Engineer: The target is the PIN domain nuclease of a toxin-antitoxin system from Fibrobacteraceae, with this sequence: MKVLLDTHIALWALNDDEKLSEKARAIISDWRNVIYFSSISIWEIEIKHIIHPNEMISSGSEVAAKCRQAEFAELPLRSSHIQQLHTLSRKEGSPSHKDPFDRILITQAKSEDMVFLTHDSLLADYEEPCVTLV

The starting minibinder is: MISEETRKELIKIVKKEIKKLEKEADALMEREKEDRETGMGKITGMSFIDYVIPIYKTAEEINTLKKLLKELE

Co-folded model of the target and the binder:
Amino acid sequence: MKVLLDTHIALWALNDDEKLSEKARAIISDWRNVIYFSSISIWEIEIKHIIHPNEMISSGSEVAAKCRQAEFAELPLRSSHIQQLHTLSRKEGSPSHKDPFDRILITQAKSEDMVFLTHDSLLADYEEPCVTLV
Amino acid sequence: MISEETRKELIKIVKKEIKKLEKEADALMEREKEDRETGMGKITGMSFIDYVIPIYKTAEEINTLKKLLKELE
């Protein structure tokens, strides 16, 4: 299956972070899957690296290079992904504050018929079948 | 232009190599799983990504051969 990693899942996989769950590790290490990382995640990382270099030590370029070494495929942002943003909905009563990168990532996965891996339970509040909590 | 006999022999060779590589990829996945369950990576210095890289390099070889097989068939 085609799998899109959220930004944190990608970073945790690359760094062998203990926050990366057994479920996520099993999905990412299964050679029958095709693992994608988004150019939007690279942009998010680069912004955080520029603004908070002590917290985000790796640059977007460094993370992208590591993803390519792992044979993860890059998913570029396309206008077709942006056109799908208006189709996202959330559960009644969900918290209003949301990271704009998360919305774009969910839309990319929806548009490309991918499974979107995330640890953030707030993203499950989107009523999208592509969102998979790991 | 290759003969039908040569084409059939190439298909056989490519199918055999695909099966070999699939077994290798499954073995690499099992090593990662065993390391996760036992903590052996802490002893050997192997991180998660050290297992993932060869898994997906093998997967790419399999996909290349599957494309070749499709052209032969």

Analyst: Every structure and outcome here is a computed prediction, and none is confirmed by experiment.

Engineer: The first trial is E22D, in the binder's first helix, where Glu22 rests against the target's Trp31. What does a shorter acid do?

Analyst: It is predicted to diminish binding, so the starting design remains the incumbent, the best so far and the basis for the next substitution. Asp22 still touches Trp31 and adds a salt bridge to target Arg32, while binder Ile49 and Ile53 pick up target Phe72 and Gln69, respectively. These gains leave the decline unexplained.

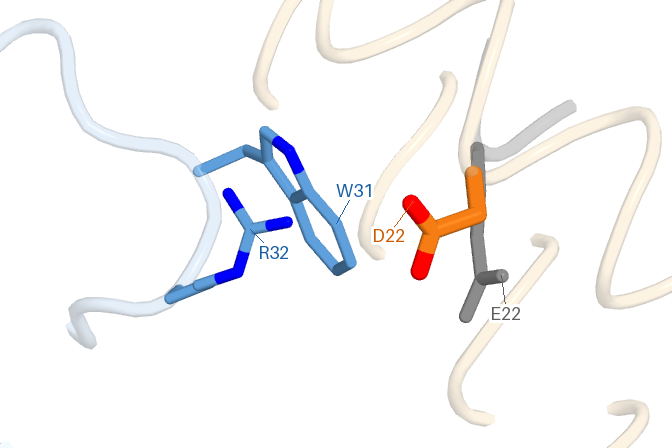
E22D beside target Trp31 and Arg32, with the old side chain in gray, the new one in orange and target residues in blue. The close-ups each come from a single predicted structure, whose polar contacts are dashed; the description keeps to bonds found in a majority of the models.

Engineer: Binder Phe48, in the third helix, nestles among target Ala13, Asp16, Leu20, Arg25, Ile28 and Ser29, with a backbone hydrogen bond to Asp16. How does F48S fare?

Analyst: That substitution is predicted to diminish binding sharply and is dropped. The variant has no reliable placement on the target. A small, polar serine probably leaves empty the space that the aromatic ring fills.

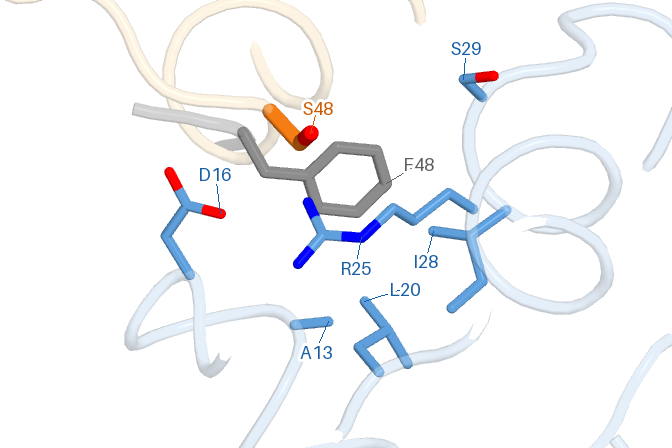
F48S overlaid on the incumbent's pose, with target Ala13, Asp16, Leu20, Arg25, Ile28 and Ser29.

Engineer: What about M29I? Binder Met29, in the first helix, lies against target Asp30 and Trp31.

Analyst: Predicted binding is about the same, so methionine stays. Ile29 keeps Trp31 and trades Asp30 for target Ser29. Elsewhere, binder Ile49, Val52 and Ile53 gain contacts, while binder Tyr56 loses target Ile35. Another sizeable hydrophobic side chain seems able to do methionine's job.

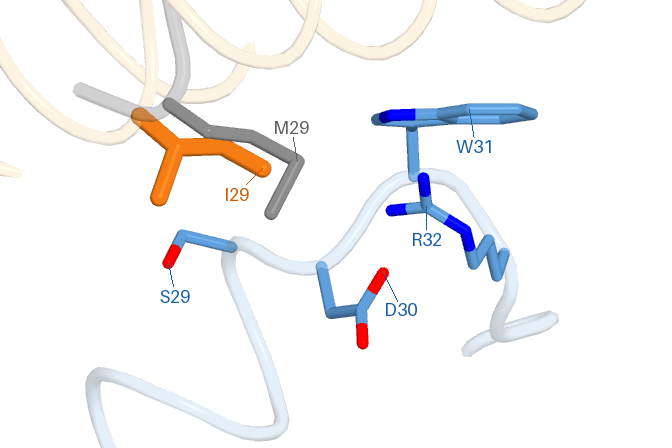
M29I with target Ser29, Asp30, Trp31 and Arg32.

Engineer: F48M puts methionine in place of the binder ring that sits among target Ala13, Leu20, Ile28 and their neighbors. What happens?

Analyst: It is predicted to diminish binding greatly, and Phe48 is retained. No dependable bound arrangement emerges. Hydrophobic character alone appears insufficient here, perhaps because a flexible chain cannot reproduce the broad, rigid face of a ring.

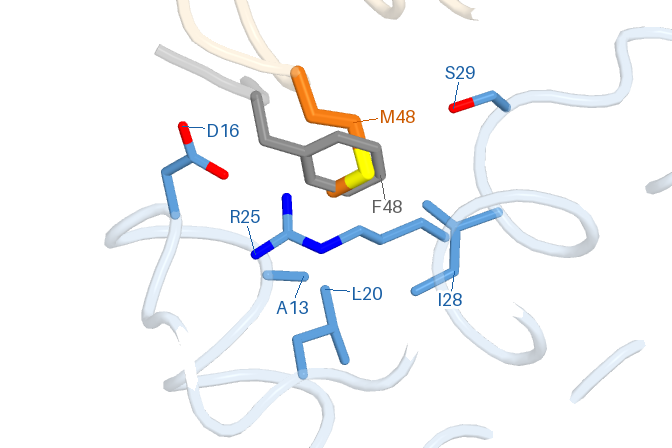
F48M among target Ala13, Asp16, Leu20, Arg25, Ile28 and Ser29.

Engineer: Glu32, in the binder's first helix, touches target Ser29 and forms a hydrogen bond with it. What comes of reversing the charge with E32K?

Analyst: The reversal is predicted to boost binding, and this variant becomes the incumbent. Lys32 still touches Ser29, without the hydrogen bond. Binder Ile49 gains target Ala13, binder Ile53 gains target Gln69, and binder Val52 exchanges target Phe72 for Ser29. A positive charge may suit a target surface with several acids, although no salt bridge from Lys32 appears, and the altered packing could also contribute.

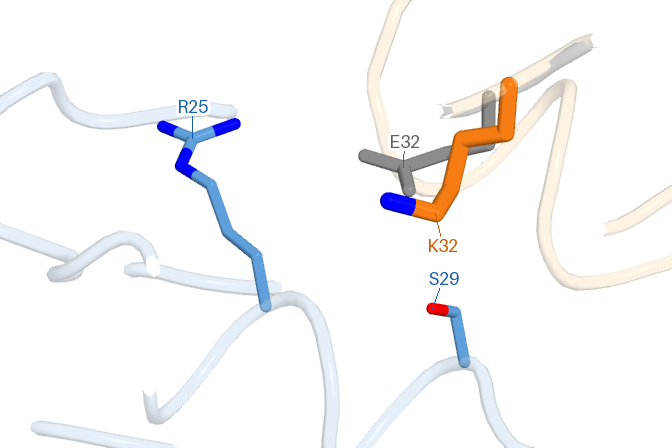
E32K with target Arg25 and Ser29.

Engineer: With Lys32 carried forward, M29T changes the binder methionine that leans on target Asp30 and Trp31. How does threonine compare?

Analyst: Threonine is predicted to diminish binding, so the incumbent stands. Thr29 only grazes target Ser29 and Trp31. It branches near the backbone just as the tolerated isoleucine does, which suggests that the trouble lies in its smaller size and greater polarity.

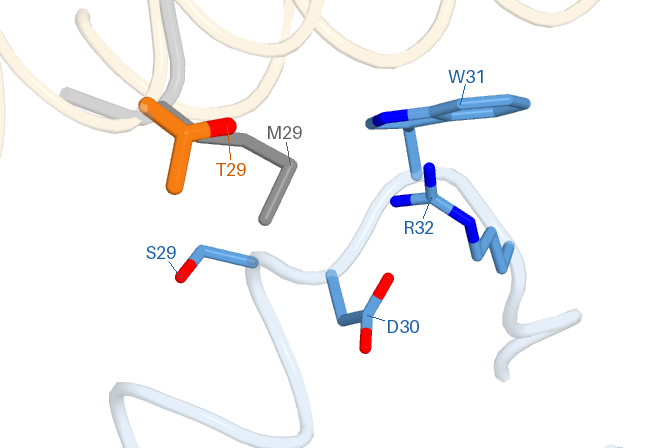
M29T with target Ser29, Asp30, Trp31 and Arg32.

Engineer: Ser47 sits in the binder loop just before the third helix and contacts target Asp16. What does S47I do?

Analyst: It is predicted to diminish binding severely, and serine is kept. The variant's position is too uncertain to read contacts from. A bulky, nonpolar side chain may fit poorly beside the aspartate, or it may disturb the turn that positions binder Phe48.

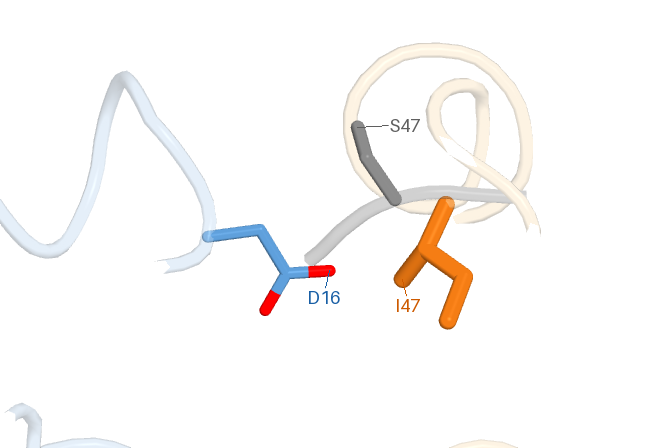
S47I overlaid on the incumbent's pose, with target Asp16.

Engineer: M29E places an acid where binder Met29 meets target Asp30 and Trp31. What is the result?

Analyst: The acid is predicted to diminish binding and is set aside. Glu29 touches both residues and adds a hydrogen bond to the Trp31 backbone, but it also brings its negative charge close to Asp30. Repulsion plausibly outweighs the new bond. Taken with isoleucine and threonine, this points to a preference for a fairly large, nonpolar side chain.

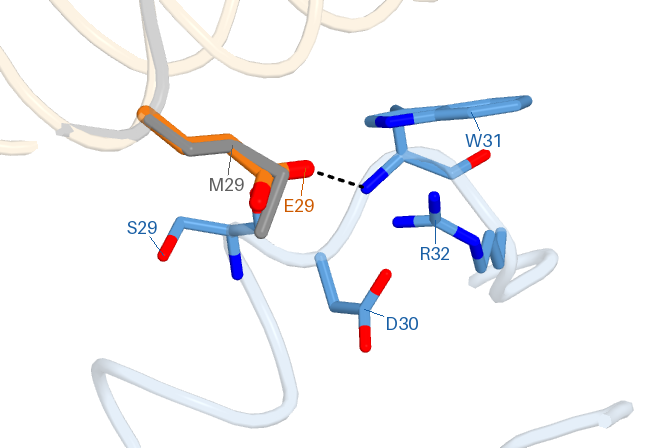
M29E with target Ser29, Asp30, Trp31 and Arg32.

Engineer: In the incumbent's first helix, Arg36 forms salt bridges with target Glu18 and Glu22. It also lies against that Glu22 and the similarly charged target Arg25. What about R36P?

Analyst: Proline is predicted to diminish binding steeply, so Arg36 remains. The modelled complex has no trustworthy geometry. Proline removes the charge needed for the salt bridges and lacks the backbone hydrogen that helps hold a helix together. Either could matter, and this trial cannot separate them.

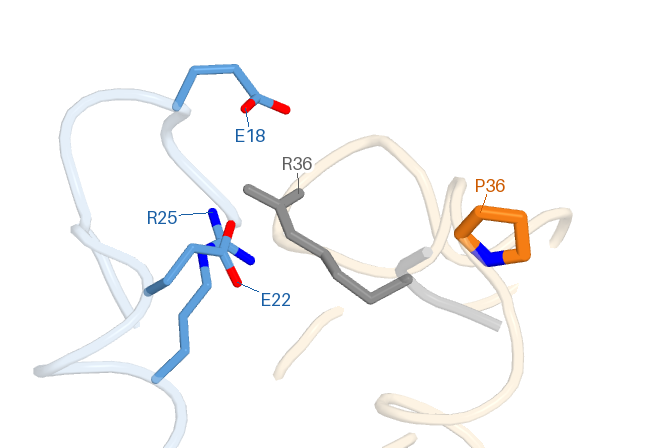
R36P overlaid on the incumbent's pose, with target Glu18, Glu22 and Arg25.

Engineer: Lys57, in the binder's third helix, lies alongside target Glu71 and makes a salt bridge with it. How does K57V turn out?

Analyst: It is predicted to diminish binding by a wide margin and is discarded. The variant cannot be placed with confidence. Valine is short and uncharged, so losing the reach and attraction to Glu71 is a likely cause. It is also less suited to helices than lysine.

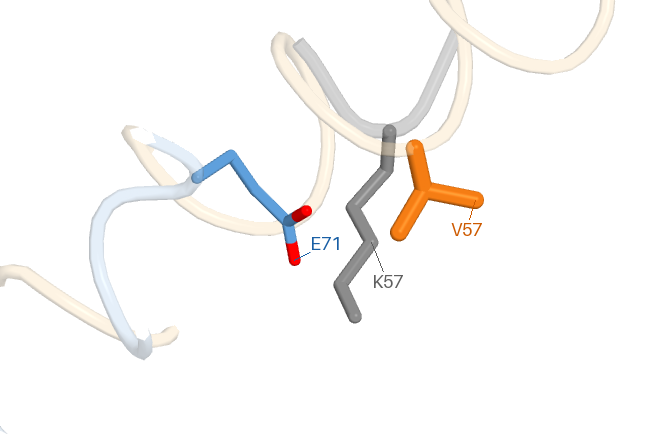
K57V overlaid on the incumbent's pose, with target Glu71.

Engineer: And K57Y, which swaps that same partner of target Glu71 for a large aromatic residue with a hydroxyl group?

Analyst: Tyrosine is also predicted to diminish binding greatly, leaving Lys57 in place. Again there is no reliable arrangement to inspect. Since both a small and a large neutral residue fare badly, lysine's charge or flexibility probably matters more than bulk.

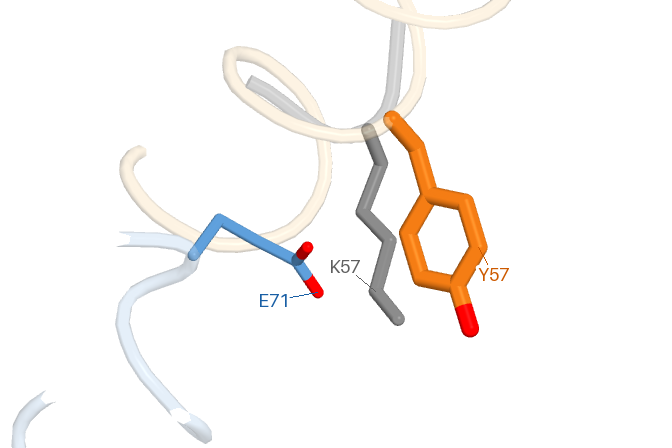
K57Y overlaid on the incumbent's pose, with target Glu71.

Engineer: Next door, binder Tyr56 makes hydrogen bonds to the backbone of target Ile28 and Asp30, and touches target Ile28, Trp31, Ile35 and Glu71. What does Y56H bring?

Analyst: Histidine is predicted to boost binding strongly, and it joins Lys32 in the new incumbent. His56 keeps just the hydrogen bond to the Ile28 backbone and the contact with Glu71. Binder Val52 regains target Phe72, while binder Arg36 stops pressing against target Glu22 but keeps their salt bridge. The contacts alone do not explain so large a gain. Possibly the smaller ring satisfies the target backbone with less crowding.

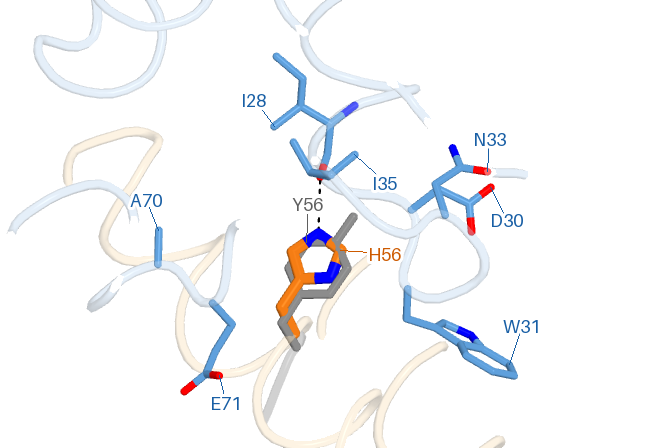
Y56H with target Ile28, Asp30, Trp31, Asn33, Ile35, Ala70 and Glu71.

Engineer: Val52, in the binder's third helix, now touches both target Ser29 and Phe72. What happens with V52F?

Analyst: The substitution is predicted to diminish binding drastically, so valine stays. No convincing bound position is found. One helical turn from binder Phe48 and His56, this site probably has too little room for a phenyl ring, which could push the surfaces apart.

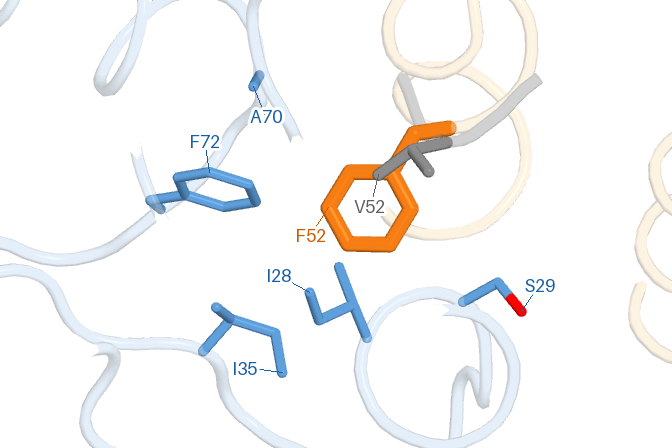
V52F with target Ile28, Ser29, Ile35, Ala70 and Phe72.

Engineer: Asp26, in the binder's first helix, has a hydrogen bond to target Trp31 and a salt bridge to target Arg32. How does the charge reversal D26K fare?

Analyst: This one is predicted to diminish binding, and the incumbent keeps Asp26. Lys26 merely brushes Trp31, and both polar interactions are gone, which likely accounts for the decline. The contrast with E32K suggests that the value of a charge depends on its local partners, since the acid replaced there has no salt bridge to the target to lose.

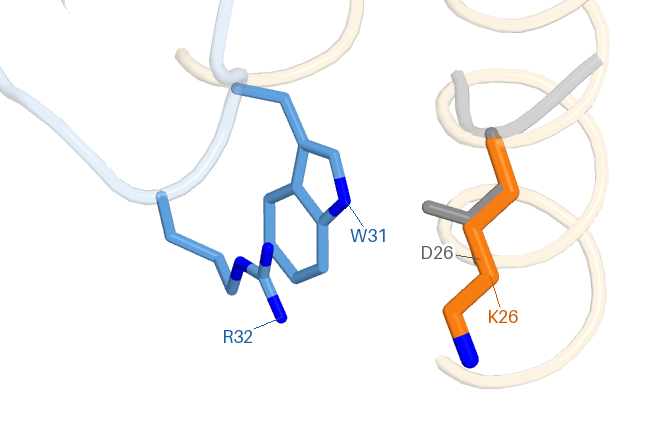
D26K with target Trp31 and Arg32.

Engineer: Binder Ile49, in the third helix, contacts target Leu14, Ala70 and Phe72. What is the effect of trimming it with I49V?

Analyst: Predicted binding is essentially unchanged, and Ile49 is retained. Val49 keeps Leu14 but no longer reaches Ala70 or Phe72. Those contacts seem dispensable from this position, perhaps because binder Ile53 and Val52 also cover that patch.

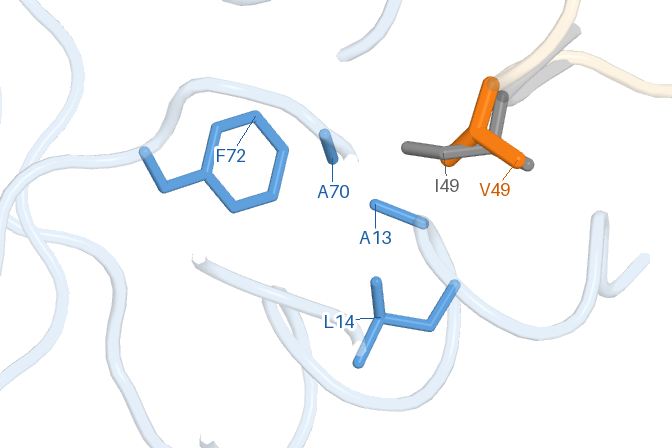
I49V with target Ala13, Leu14, Ala70 and Phe72.

Engineer: F48V puts a compact, branched residue where binder Phe48 meets target Ala13, Asp16, Leu20, Arg25, Ile28 and Ser29. How does it compare?

Analyst: Valine is predicted to diminish binding heavily and is not adopted. As with serine and methionine, the variant's placement is uncertain. All three results fit the idea that this pocket needs the size and flat shape of the ring.

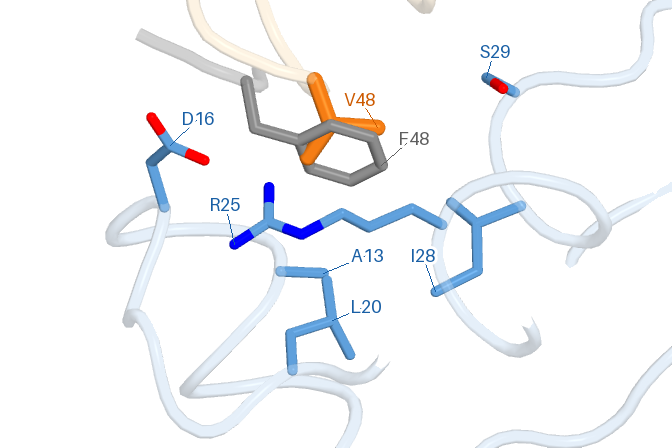
F48V among target Ala13, Asp16, Leu20, Arg25, Ile28 and Ser29.

Engineer: Met46, in the binder's loop, makes only glancing contact with target Asp16. What does M46R do?

Analyst: It leaves predicted binding about level, so the incumbent holds. Arginine could in principle pair with the aspartate, but Arg46 makes no consistent contact with the target. This position probably contributes little to the interface with either side chain.

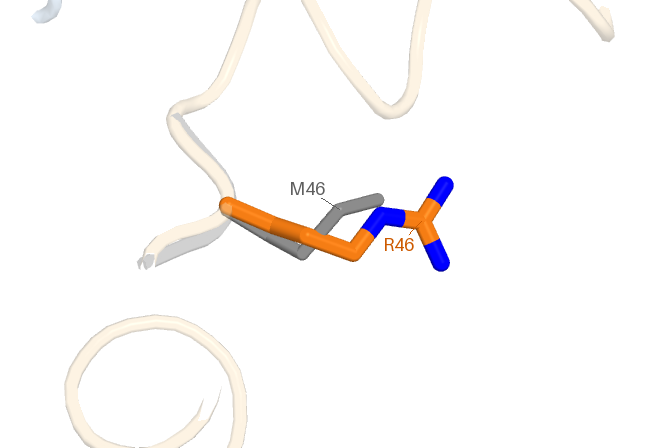
M46R, with no target residue near enough to be drawn.

Engineer: Which design comes out best overall?

Analyst: The one carrying E32K and Y56H, which together are predicted to boost binding greatly over the start, with a confidently modelled interface. Its sequence is: MISEETRKELIKIVKKEIKKLEKEADALMERKKEDRETGMGKITGMSFIDYVIPIHKTAEEINTLKKLLKELE

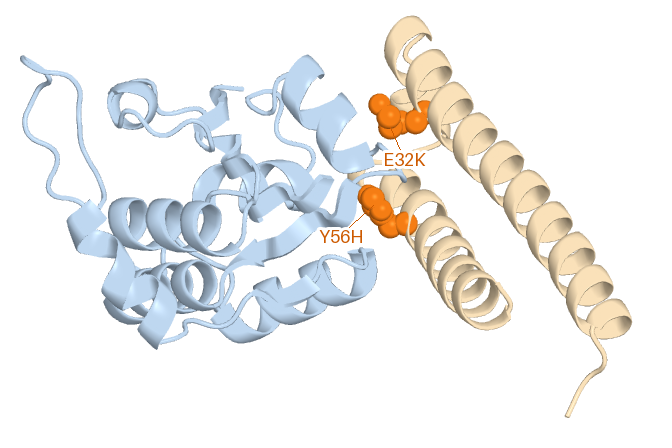
The whole final complex, with the target in pale blue, the binder in pale orange and the E32K and Y56H side chains as orange spheres.

Engineer: What does this target want from a binder?

Analyst: The predictions favor a phenylalanine at binder position 48, filling the pocket around target Ala13, Leu20 and Ile28. Nearby they favor a small serine at 47, a compact valine at 52, and histidine over tyrosine at 56, bonded to the target backbone. Position 49 accepts isoleucine or valine, and 46 accepts methionine or arginine.

Target Trp31 is another focus, surrounded by binder Glu22, Ala25, Asp26, Met29, Ile55, Ala59 and Ile62. There the predictions prefer glutamate to aspartate at 22, an acid at 26 to pair with target Arg32, and methionine or isoleucine at 29. The others in that group are untested. Positive residues are favored at binder position 32 beside target Ser29, at 36 facing target Glu18 and Glu22, and at 57 beside target Glu71.

The predictions argue against giving up the ring at 48, putting bulky hydrophobic residues at 47 or 52, placing a small polar or acidic residue at 29, reversing the charge at 26, introducing proline at 36, or replacing the lysine at 57 with a neutral residue.